# Reading an antibody interface, edit by edit

The starting design is an antibody Fv set against a mostly helical surface of a transposase DDE domain-containing protein from Photobacterium.

Target sequence: MKQAASCYQAFFSAEDRFLNPHIVPGFEPDVIVDFIQSGLTLAGCYQSGTQMPNPLLQELFLRRVFFNLLQAINHRGHSRIFRRVCWDYLHCPLLALKKFYGNSEDGRRRFQRLQREIRQVQHSSGF

Starting design: VH: QVQLQHSGGGLEQPGGSLRISCAASGFTVGKYKMSWVRQAPGKGLQWVSTIEAGVDVTHYADSVRGRFTVSRDTSKNMVYLQMNSLRVEDTALYYCVKPGFGFSFWGQGTLVTVSS VL: DIQMTQSPATLSVSPGETVTLSCRASQSVIKFLAWYRHKAGQAPMILVSGASSRASGAPARFSGSGYGTEFTLTITSLQSEDFAVYYCLQTLRFPYTFGQGTKVEVK

A model of the two together, with the target as the first chain:
Amino acid sequence: MKQAASCYQAFFSAEDRFLNPHIVPGFEPDVIVDFIQSGLTLAGCYQSGTQMPNPLLQELFLRRVFFNLLQAINHRGHSRIFRRVCWDYLHCPLLALKKFYGNSEDGRRRFQRLQREIRQVQHSSGF
Amino acid sequence: QVQLQHSGGGLEQPGGSLRISCAASGFTVGKYKMSWVRQAPGKGLQWVSTIEAGVDVTHYADSVRGRFTVSRDTSKNMVYLQMNSLRVEDTALYYCVKPGFGFSFWGQGTLVTVSS
Amino acid sequence: DIQMTQSPATLSVSPGETVTLSCRASQSVIKFLAWYRHKAGQAPMILVSGASSRASGAPARFSGSGYGTEFTLTITSLQSEDFAVYYCLQTLRFPYTFGQGTKVEVK
């Protein structure tokens, strides 16, 4: 309980900074990496084998990280550098979701949907 | 440009206390994680503690948990490590580090010696 | 805890050679892996972050690769300042952990 509360505090603080349009130039990787790491850590609190396993919450936070990065990549209000770094690190939550969905038919189908989302954003953003 | 300037350090007896400090310039301390890393004589690098950005959430290596406290003063752009109940094995060169992808910027280090 | 194991422990080489250093994680660190050069009397210098991104200010002769549990640092055409100790670091999970170091020394 206490460890989950700390993970939530760190994640929401990092997410607020990630969503802030006033990121200091040159510190884009710091903000983006901190957001990804804190989100993966929070999702890990709900992983099987922990004290509070919850696959729905694990998936929720993994997907929240993934789609926040996708939205930032496709958001014209962000600098080209910020969007490029988000693109370069998109594989971090993507591969965590691949592991989460596993090799079942349903899991493969859910992962294929993520891959389609990436292709759509790549086409529309020019990455 | 990012600079990290150490202060504090010195000689203490086992069981004593010491606070070491890190003054940052070129960025705002509260917006980024800050870490302490140490190197004991003849040993490799060891992570000691981290304070999270934006919140007062802290993490410690097992060897220092309950004895060391990492903190910051955003008005002075400072990071501190309060070291209590010092042991001889805490003797090391202590580095303040600003992580980016890993520990991107390092101060020059400050020496802490714990000896009877 | 994630254990980081570096190999070899010591490497004796001549200037101008190309070397590859290895770092293995006990569990996946994805790409949260950095490489450092540590010369005596100086603070460690970051060379590579994110497993493969050369750090600003790091010489072009350094390159990193790897993903998950297996990582390498390649140094082409060793210079005199490259005779030092090299560390890998994972920052995926607390406690953050360094490898034990690889010493690169002149033959």

Every structure and binding effect described here is computed rather than measured. Numbering is sequential along each chain, and binder residues are marked VH or VL.

VH CDR-H2 lies along the target's helix from Ser6 to Arg17, while CDR-H1 and CDR-H3 meet its Phe27, Asp30 and Val33. VL covers the target's Leu40, Cys92 and Leu95, and both chains hydrogen-bond to its Gln37. Each design below edits the running best, initially this starting design.

## Design 1

Problem: The edits are VH V57A, VL S53N and VL T91Y. VH Val57 packs against the target's Ser6 and Gln9, VL Ser53 grazes its Tyr89, and VL Thr91 makes a backbone hydrogen bond to its Gln37. Would you keep this variant or drop it?

Solution: Drop it; predicted binding suffers badly. No reliable bound structure emerges. Alanine may give up packing, or tyrosine may crowd its neighbors, but the edits cannot be separated.

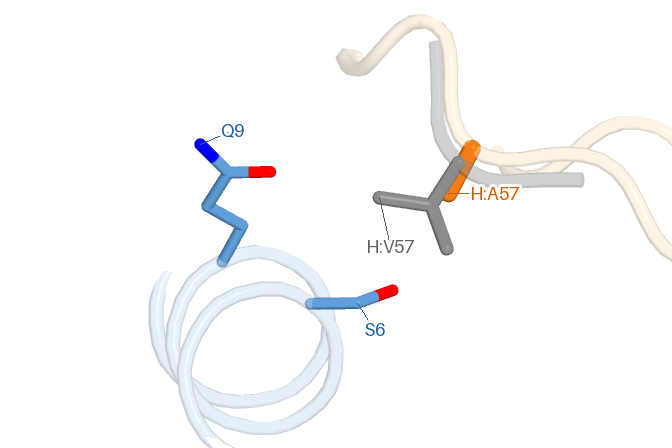
VH V57A beside the target's Ser6 and Gln9, with the old side chain gray, the new one orange and target residues blue. Only one of the repeated predictions is pictured each time, with dashes for its possible hydrogen bonds; the text follows the consensus of the predictions, so the two can differ.

## Design 2

Problem: VH Y32F edits a CDR-H1 ring resting on the target's Phe27 and Asp30. VH F101D edits a CDR-H3 ring against its Val33 and Tyr89. Do they leave affinity intact?

Solution: Predicted affinity actually increases, making this the running best. VH Phe32 keeps both contacts without the hydroxyl. VH Asp101 still meets Val33 and hydrogen-bonds to Tyr89, while VL Tyr67 gains the target's His91. The new hydrogen bond may help, though neither edit is isolated.

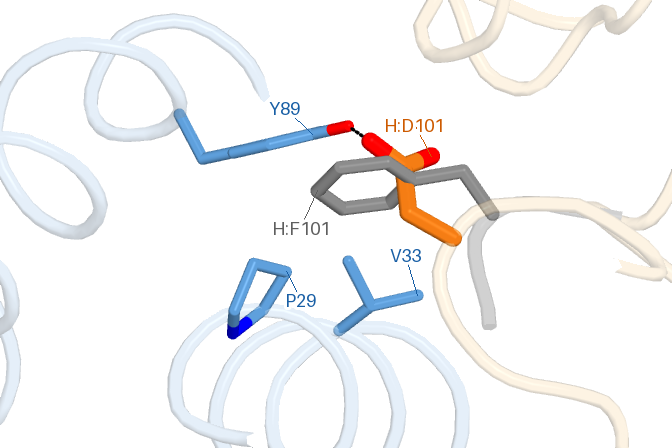
VH F101D with the target's Pro29, Val33 and Tyr89.

## Design 3

Problem: VH Lys31, in CDR-H1, only brushes the target's Arg17. Does K31Q weaken or strengthen the binder's grip?

Solution: Neither; the predicted grip is essentially unchanged, and the running best stays. VH Gln31 gains a backbone hydrogen bond to Arg17, but VH Ala53 loses its own. VL Phe32 and VL Tyr67 also lose the target's Ile36 and His91, respectively. Gains and losses plausibly cancel.

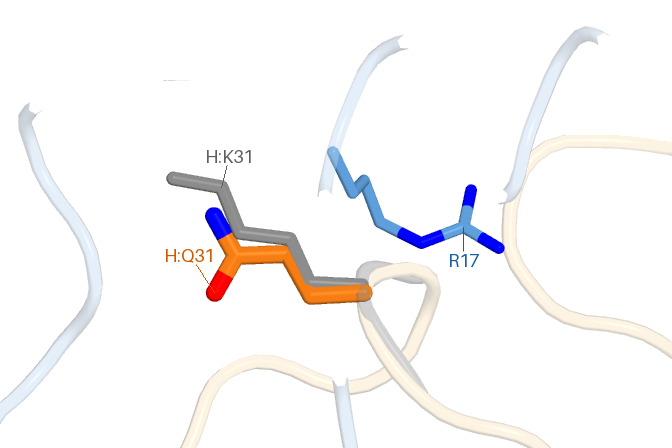
VH K31Q beside the target's Arg17.

## Design 4

Problem: The edits are VH V57N, VH D101Y and VL F32I. VH Val57 sits on the target's Ser6 and Gln9, VH Asp101 contacts its Val33 and Tyr89, and VL Phe32 covers its Val33, Ile36, Gln37 and Cys92. Will the target be bound less tightly?

Solution: Yes, far less tightly in the prediction, so the edits are discarded. The complex cannot be placed with confidence. Isoleucine may fail to cover the broad patch under the VL ring, but any of the edits could contribute.

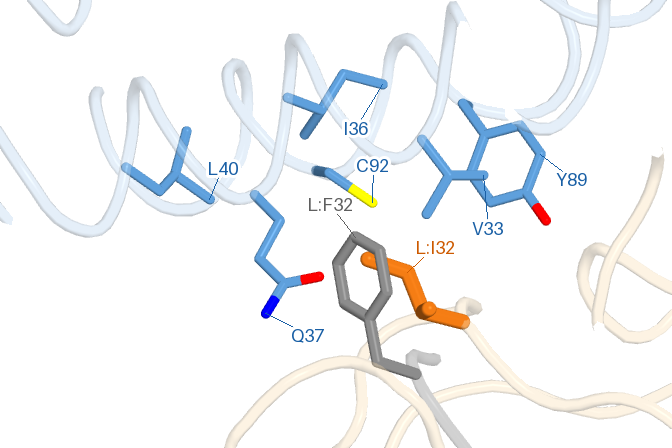
VL F32I among the target's Val33, Ile36, Gln37, Leu40, Tyr89 and Cys92.

## Design 5

Problem: VH Lys98, in CDR-H3, lies against the target's Phe27 and forms a salt bridge with its Asp30. Tighter or looser binding after K98H?

Solution: Looser, as modelled, so lysine stays. VH His98 still touches Phe27, but the salt bridge disappears, and VH Asp101 loses the target's Val33. Histidine is shorter and mostly neutral, which probably makes it a poor partner for Asp30.

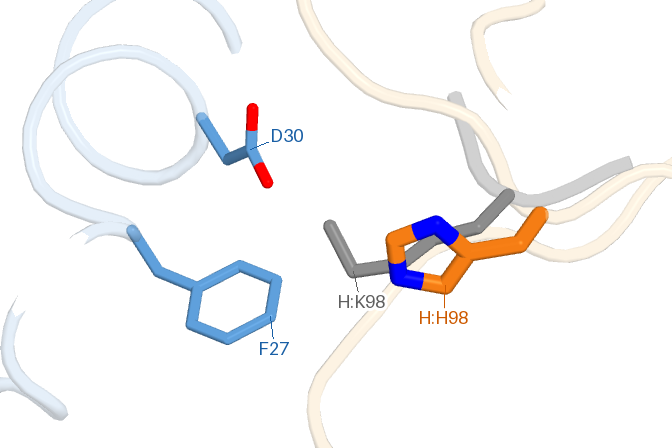
VH K98H with the target's Phe27 and Asp30.

## Design 6

Problem: The edits are VH A53K, G54K and G100K. VH Ala53 makes backbone hydrogen bonds to the target's Ser13 and Arg17, which VH Gly54 skims. VH Gly100 lightly touches its Asp30 and Val33. Estimate whether these edits improve, impair or maintain binding.

Solution: They likely impair it severely, and are dropped. No dependable binding mode is found. Long lysines could crowd these turns or repel Arg17, though no single culprit is established.

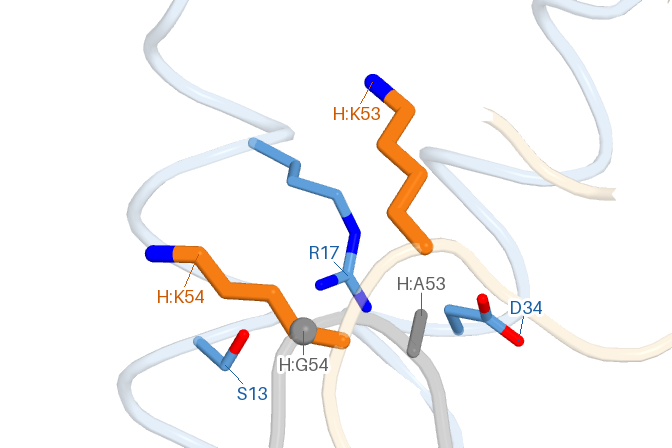
VH A53K and G54K near the target's Ser13, Arg17 and Asp34.

## Design 7

Problem: K98S puts a small polar residue in place of VH Lys98, the partner of the target's Phe27 and Asp30. Would you keep it or drop it?

Solution: Drop it; predicted binding suffers greatly, with no trustworthy placement. Serine offers neither charge nor reach. Alongside histidine's milder loss, this suggests that both the salt bridge and the packing matter.

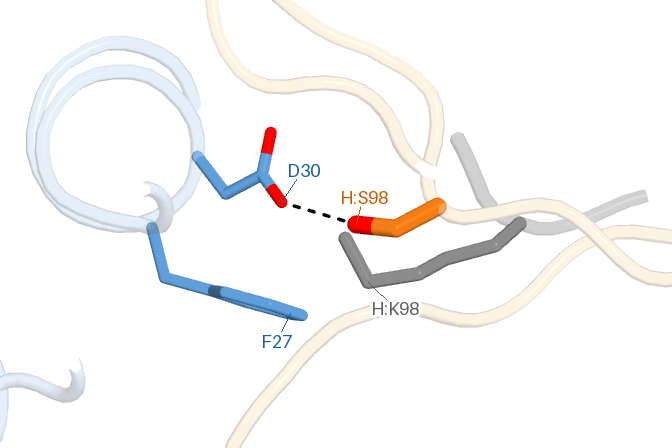
VH K98S with the target's Phe27 and Asp30.

## Design 8

Problem: VL Tyr96, in CDR-L3, makes only glancing contact with the target's Gln37 in the running best. Does Y96F leave affinity intact?

Solution: Computed affinity rises, and this becomes the running best. VL Phe96 still just grazes Gln37, while VL Thr91 loses its hydrogen bond there and VL Tyr67 leaves the target's His91. These contacts do not explain the gain; perhaps an underused hydroxyl was costly to bury.

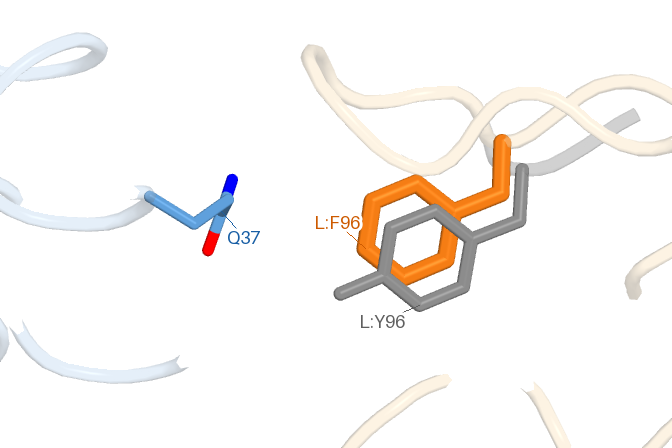
VL Y96F beside the target's Gln37.

## Design 9

Problem: VH F32Y restores the hydroxyl to the ring lying on the target's Phe27 and Asp30. VL F94E puts a charge where a CDR-L3 ring brushes its Gln37. Do they weaken or strengthen the grip?

Solution: They are predicted to weaken it, and neither is kept. VH Tyr32 holds Phe27 but loses Asp30, VL Glu94 remains marginal, and VL Leu92 leaves the target's Leu40. New contacts from VH Ala53 to Arg17 and VH Asp101 to Asp30 apparently do not compensate. Added polarity at either edited site could be responsible.

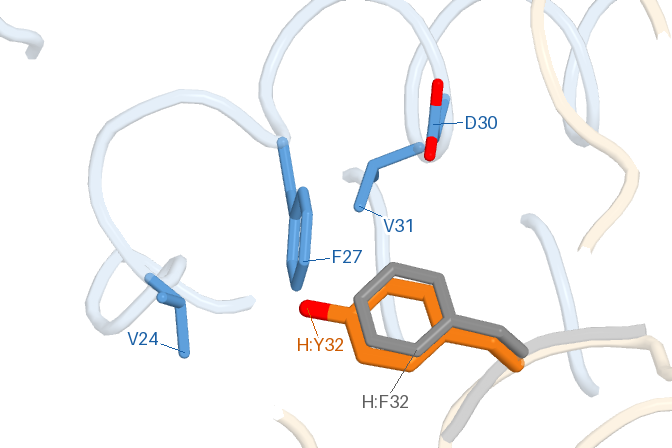
VH F32Y with the target's Val24, Phe27, Asp30 and Val31.

## Design 10

Problem: The edits are VL T91Y and L92G. VL Thr91 now scarcely meets the target's Gln37, while VL Leu92 makes a backbone hydrogen bond to it and rests against the target's Leu40. Will the target be bound less tightly?

Solution: Yes, according to the prediction, so the running best stands. VL Tyr91 takes over the backbone bond to Gln37, and VL Gly92 merely skims Gln37 and the target's Thr41. Lost leucine packing or a more flexible loop may be the cost, although tyrosine could share the blame.

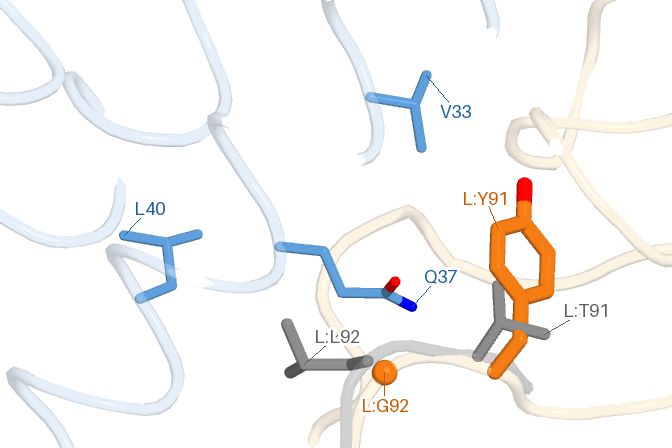
VL L92G and T91Y with the target's Val33, Gln37 and Leu40.

## Design 11

Problem: VH G100D edits the glycine bordering the target's Asp30 and Val33. VL F32Y edits the ring covering its Val33, Ile36, Gln37 and Cys92. Tighter or looser binding?

Solution: Much looser, as computed, and both edits are dropped. No convincing complex results. The aspartate could repel Asp30, or the hydroxyl could sit poorly in a largely nonpolar patch.

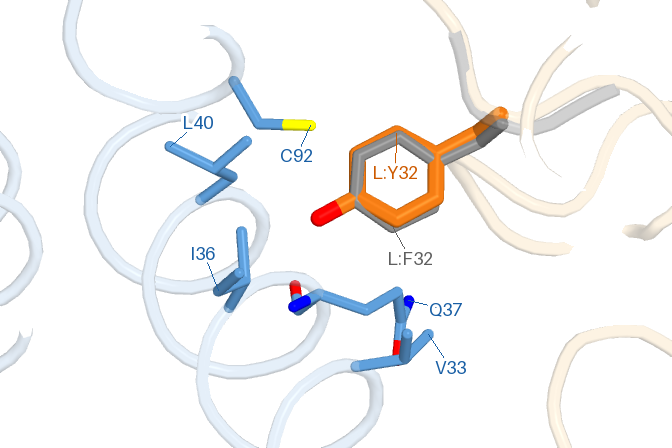
VL F32Y, laid onto the earlier design's pose, with the target's Val33, Ile36, Gln37, Leu40 and Cys92.

## Design 12

Problem: The edits are VH D101Y, VH G102K and VL I30L. VH Asp101 touches the target's Val33 and hydrogen-bonds to its Tyr89, VH Gly102 has no lasting contact, and VL Ile30 sits on its Cys92. Estimate whether binding is improved, impaired or maintained.

Solution: Likely much improved, making this the running best. VH Tyr101 nestles against the target's Pro29, Val33, Val85 and Tyr89, with a backbone hydrogen bond to Asp30. VH Lys102 has no steady partner, and VL Leu30 keeps Cys92. Nearby, VH Lys31 and VH Phe32 gain the target's Val24, and VH Phe105 gains its Phe27, although some other contacts with Phe27 and Asp30 lapse.

Filling a hydrophobic patch with tyrosine is a plausible explanation, but the edit is not isolated. Its presence here suggests that the accompanying edits caused the trouble in Design 4.

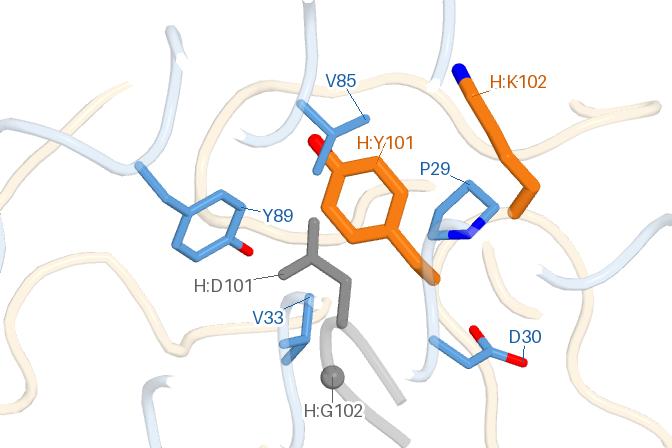
VH D101Y and G102K with the target's Pro29, Asp30, Val33, Val85 and Tyr89.

## Design 13

Problem: VH Gly100, next to VH Tyr101, lightly touches the target's Asp30. Would you keep G100V or drop it?

Solution: Drop it; modelled binding suffers. VH Val100 gains no real contact. VH Phe32 trades the target's Val24 for Asp30, and VH Tyr101 touches Asp30 but loses its backbone hydrogen bond. Glycine probably permits a loop shape that larger residues disturb, consistent with the earlier lysine and aspartate variants.

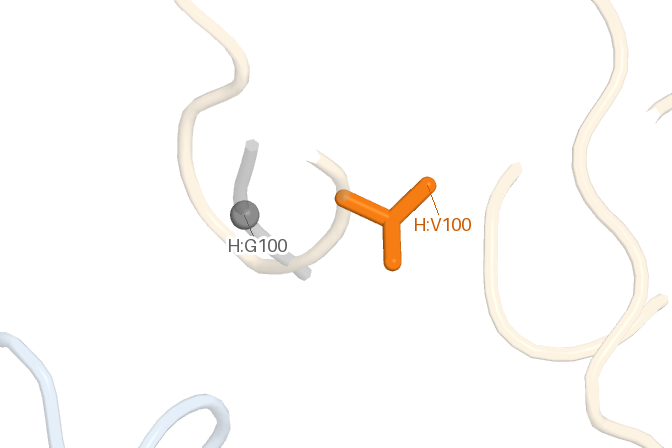
VH G100V, with the old binder laid onto the new pose and no target residue close enough to draw.

## Design 14

Problem: VL Gly50, in CDR-L2, just reaches the target's Tyr89. Does G50F leave affinity intact?

Solution: No, predicted affinity drops sharply, so glycine stays. VL Phe50 packs against the target's Tyr89 and Cys92, and VL Leu92 regains its Leu40. However, VH Lys98 loses its salt bridge, and VH Lys31 and VH Phe32 lose the target's Val24. The ring may act as a wedge, gaining local contact while displacing VH.

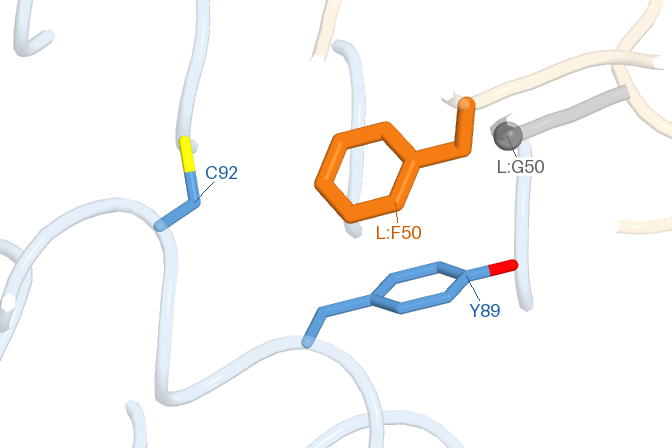
VL G50F with the target's Tyr89 and Cys92.

## The overall best

Design 12 is the overall best, predicted to bind far better than the start. Relative to the start, it carries VH Y32F, F101Y and G102K, plus VL I30L and Y96F.

Final design: VH: QVQLQHSGGGLEQPGGSLRISCAASGFTVGKFKMSWVRQAPGKGLQWVSTIEAGVDVTHYADSVRGRFTVSRDTSKNMVYLQMNSLRVEDTALYYCVKPGYKFSFWGQGTLVTVSS VL: DIQMTQSPATLSVSPGETVTLSCRASQSVLKFLAWYRHKAGQAPMILVSGASSRASGAPARFSGSGYGTEFTLTITSLQSEDFAVYYCLQTLRFPFTFGQGTKVEVK

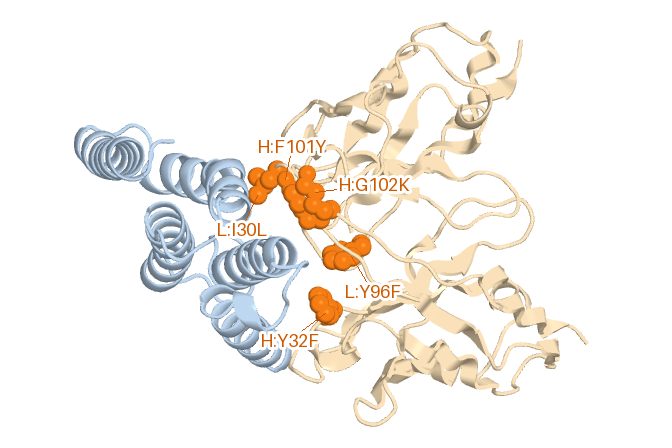
The whole final complex, with the target pale blue, the binder pale orange and side chains that differ from the start as orange spheres.

## What the target wants

The predictions favor a long, positively charged side chain at VH 98, pairing with the target's Asp30 and lying against its Phe27. They also favor aromatic cover of its nonpolar patches: VH Phe32 on Val24 and Phe27, VH Tyr101 among Pro29, Val33, Val85 and Tyr89, and VL Phe32 across Val33, Ile36 and Tyr89. These ring preferences are less certain because they come from combined edits.

Around that core, the best model hydrogen-bonds to the target's Gln37 through VH Lys33 and the VL Leu92 backbone, and keeps compact VH Ala53, Val55 and Val57 along the helix from Ser6 to Arg17. Phenylalanine is preferred to tyrosine at VL 96.

The predictions argue against removing the charge at VH 98, enlarging the glycines at VH 100 and VL 50, or gaining a local contact at the expense of the Asp30 salt bridge.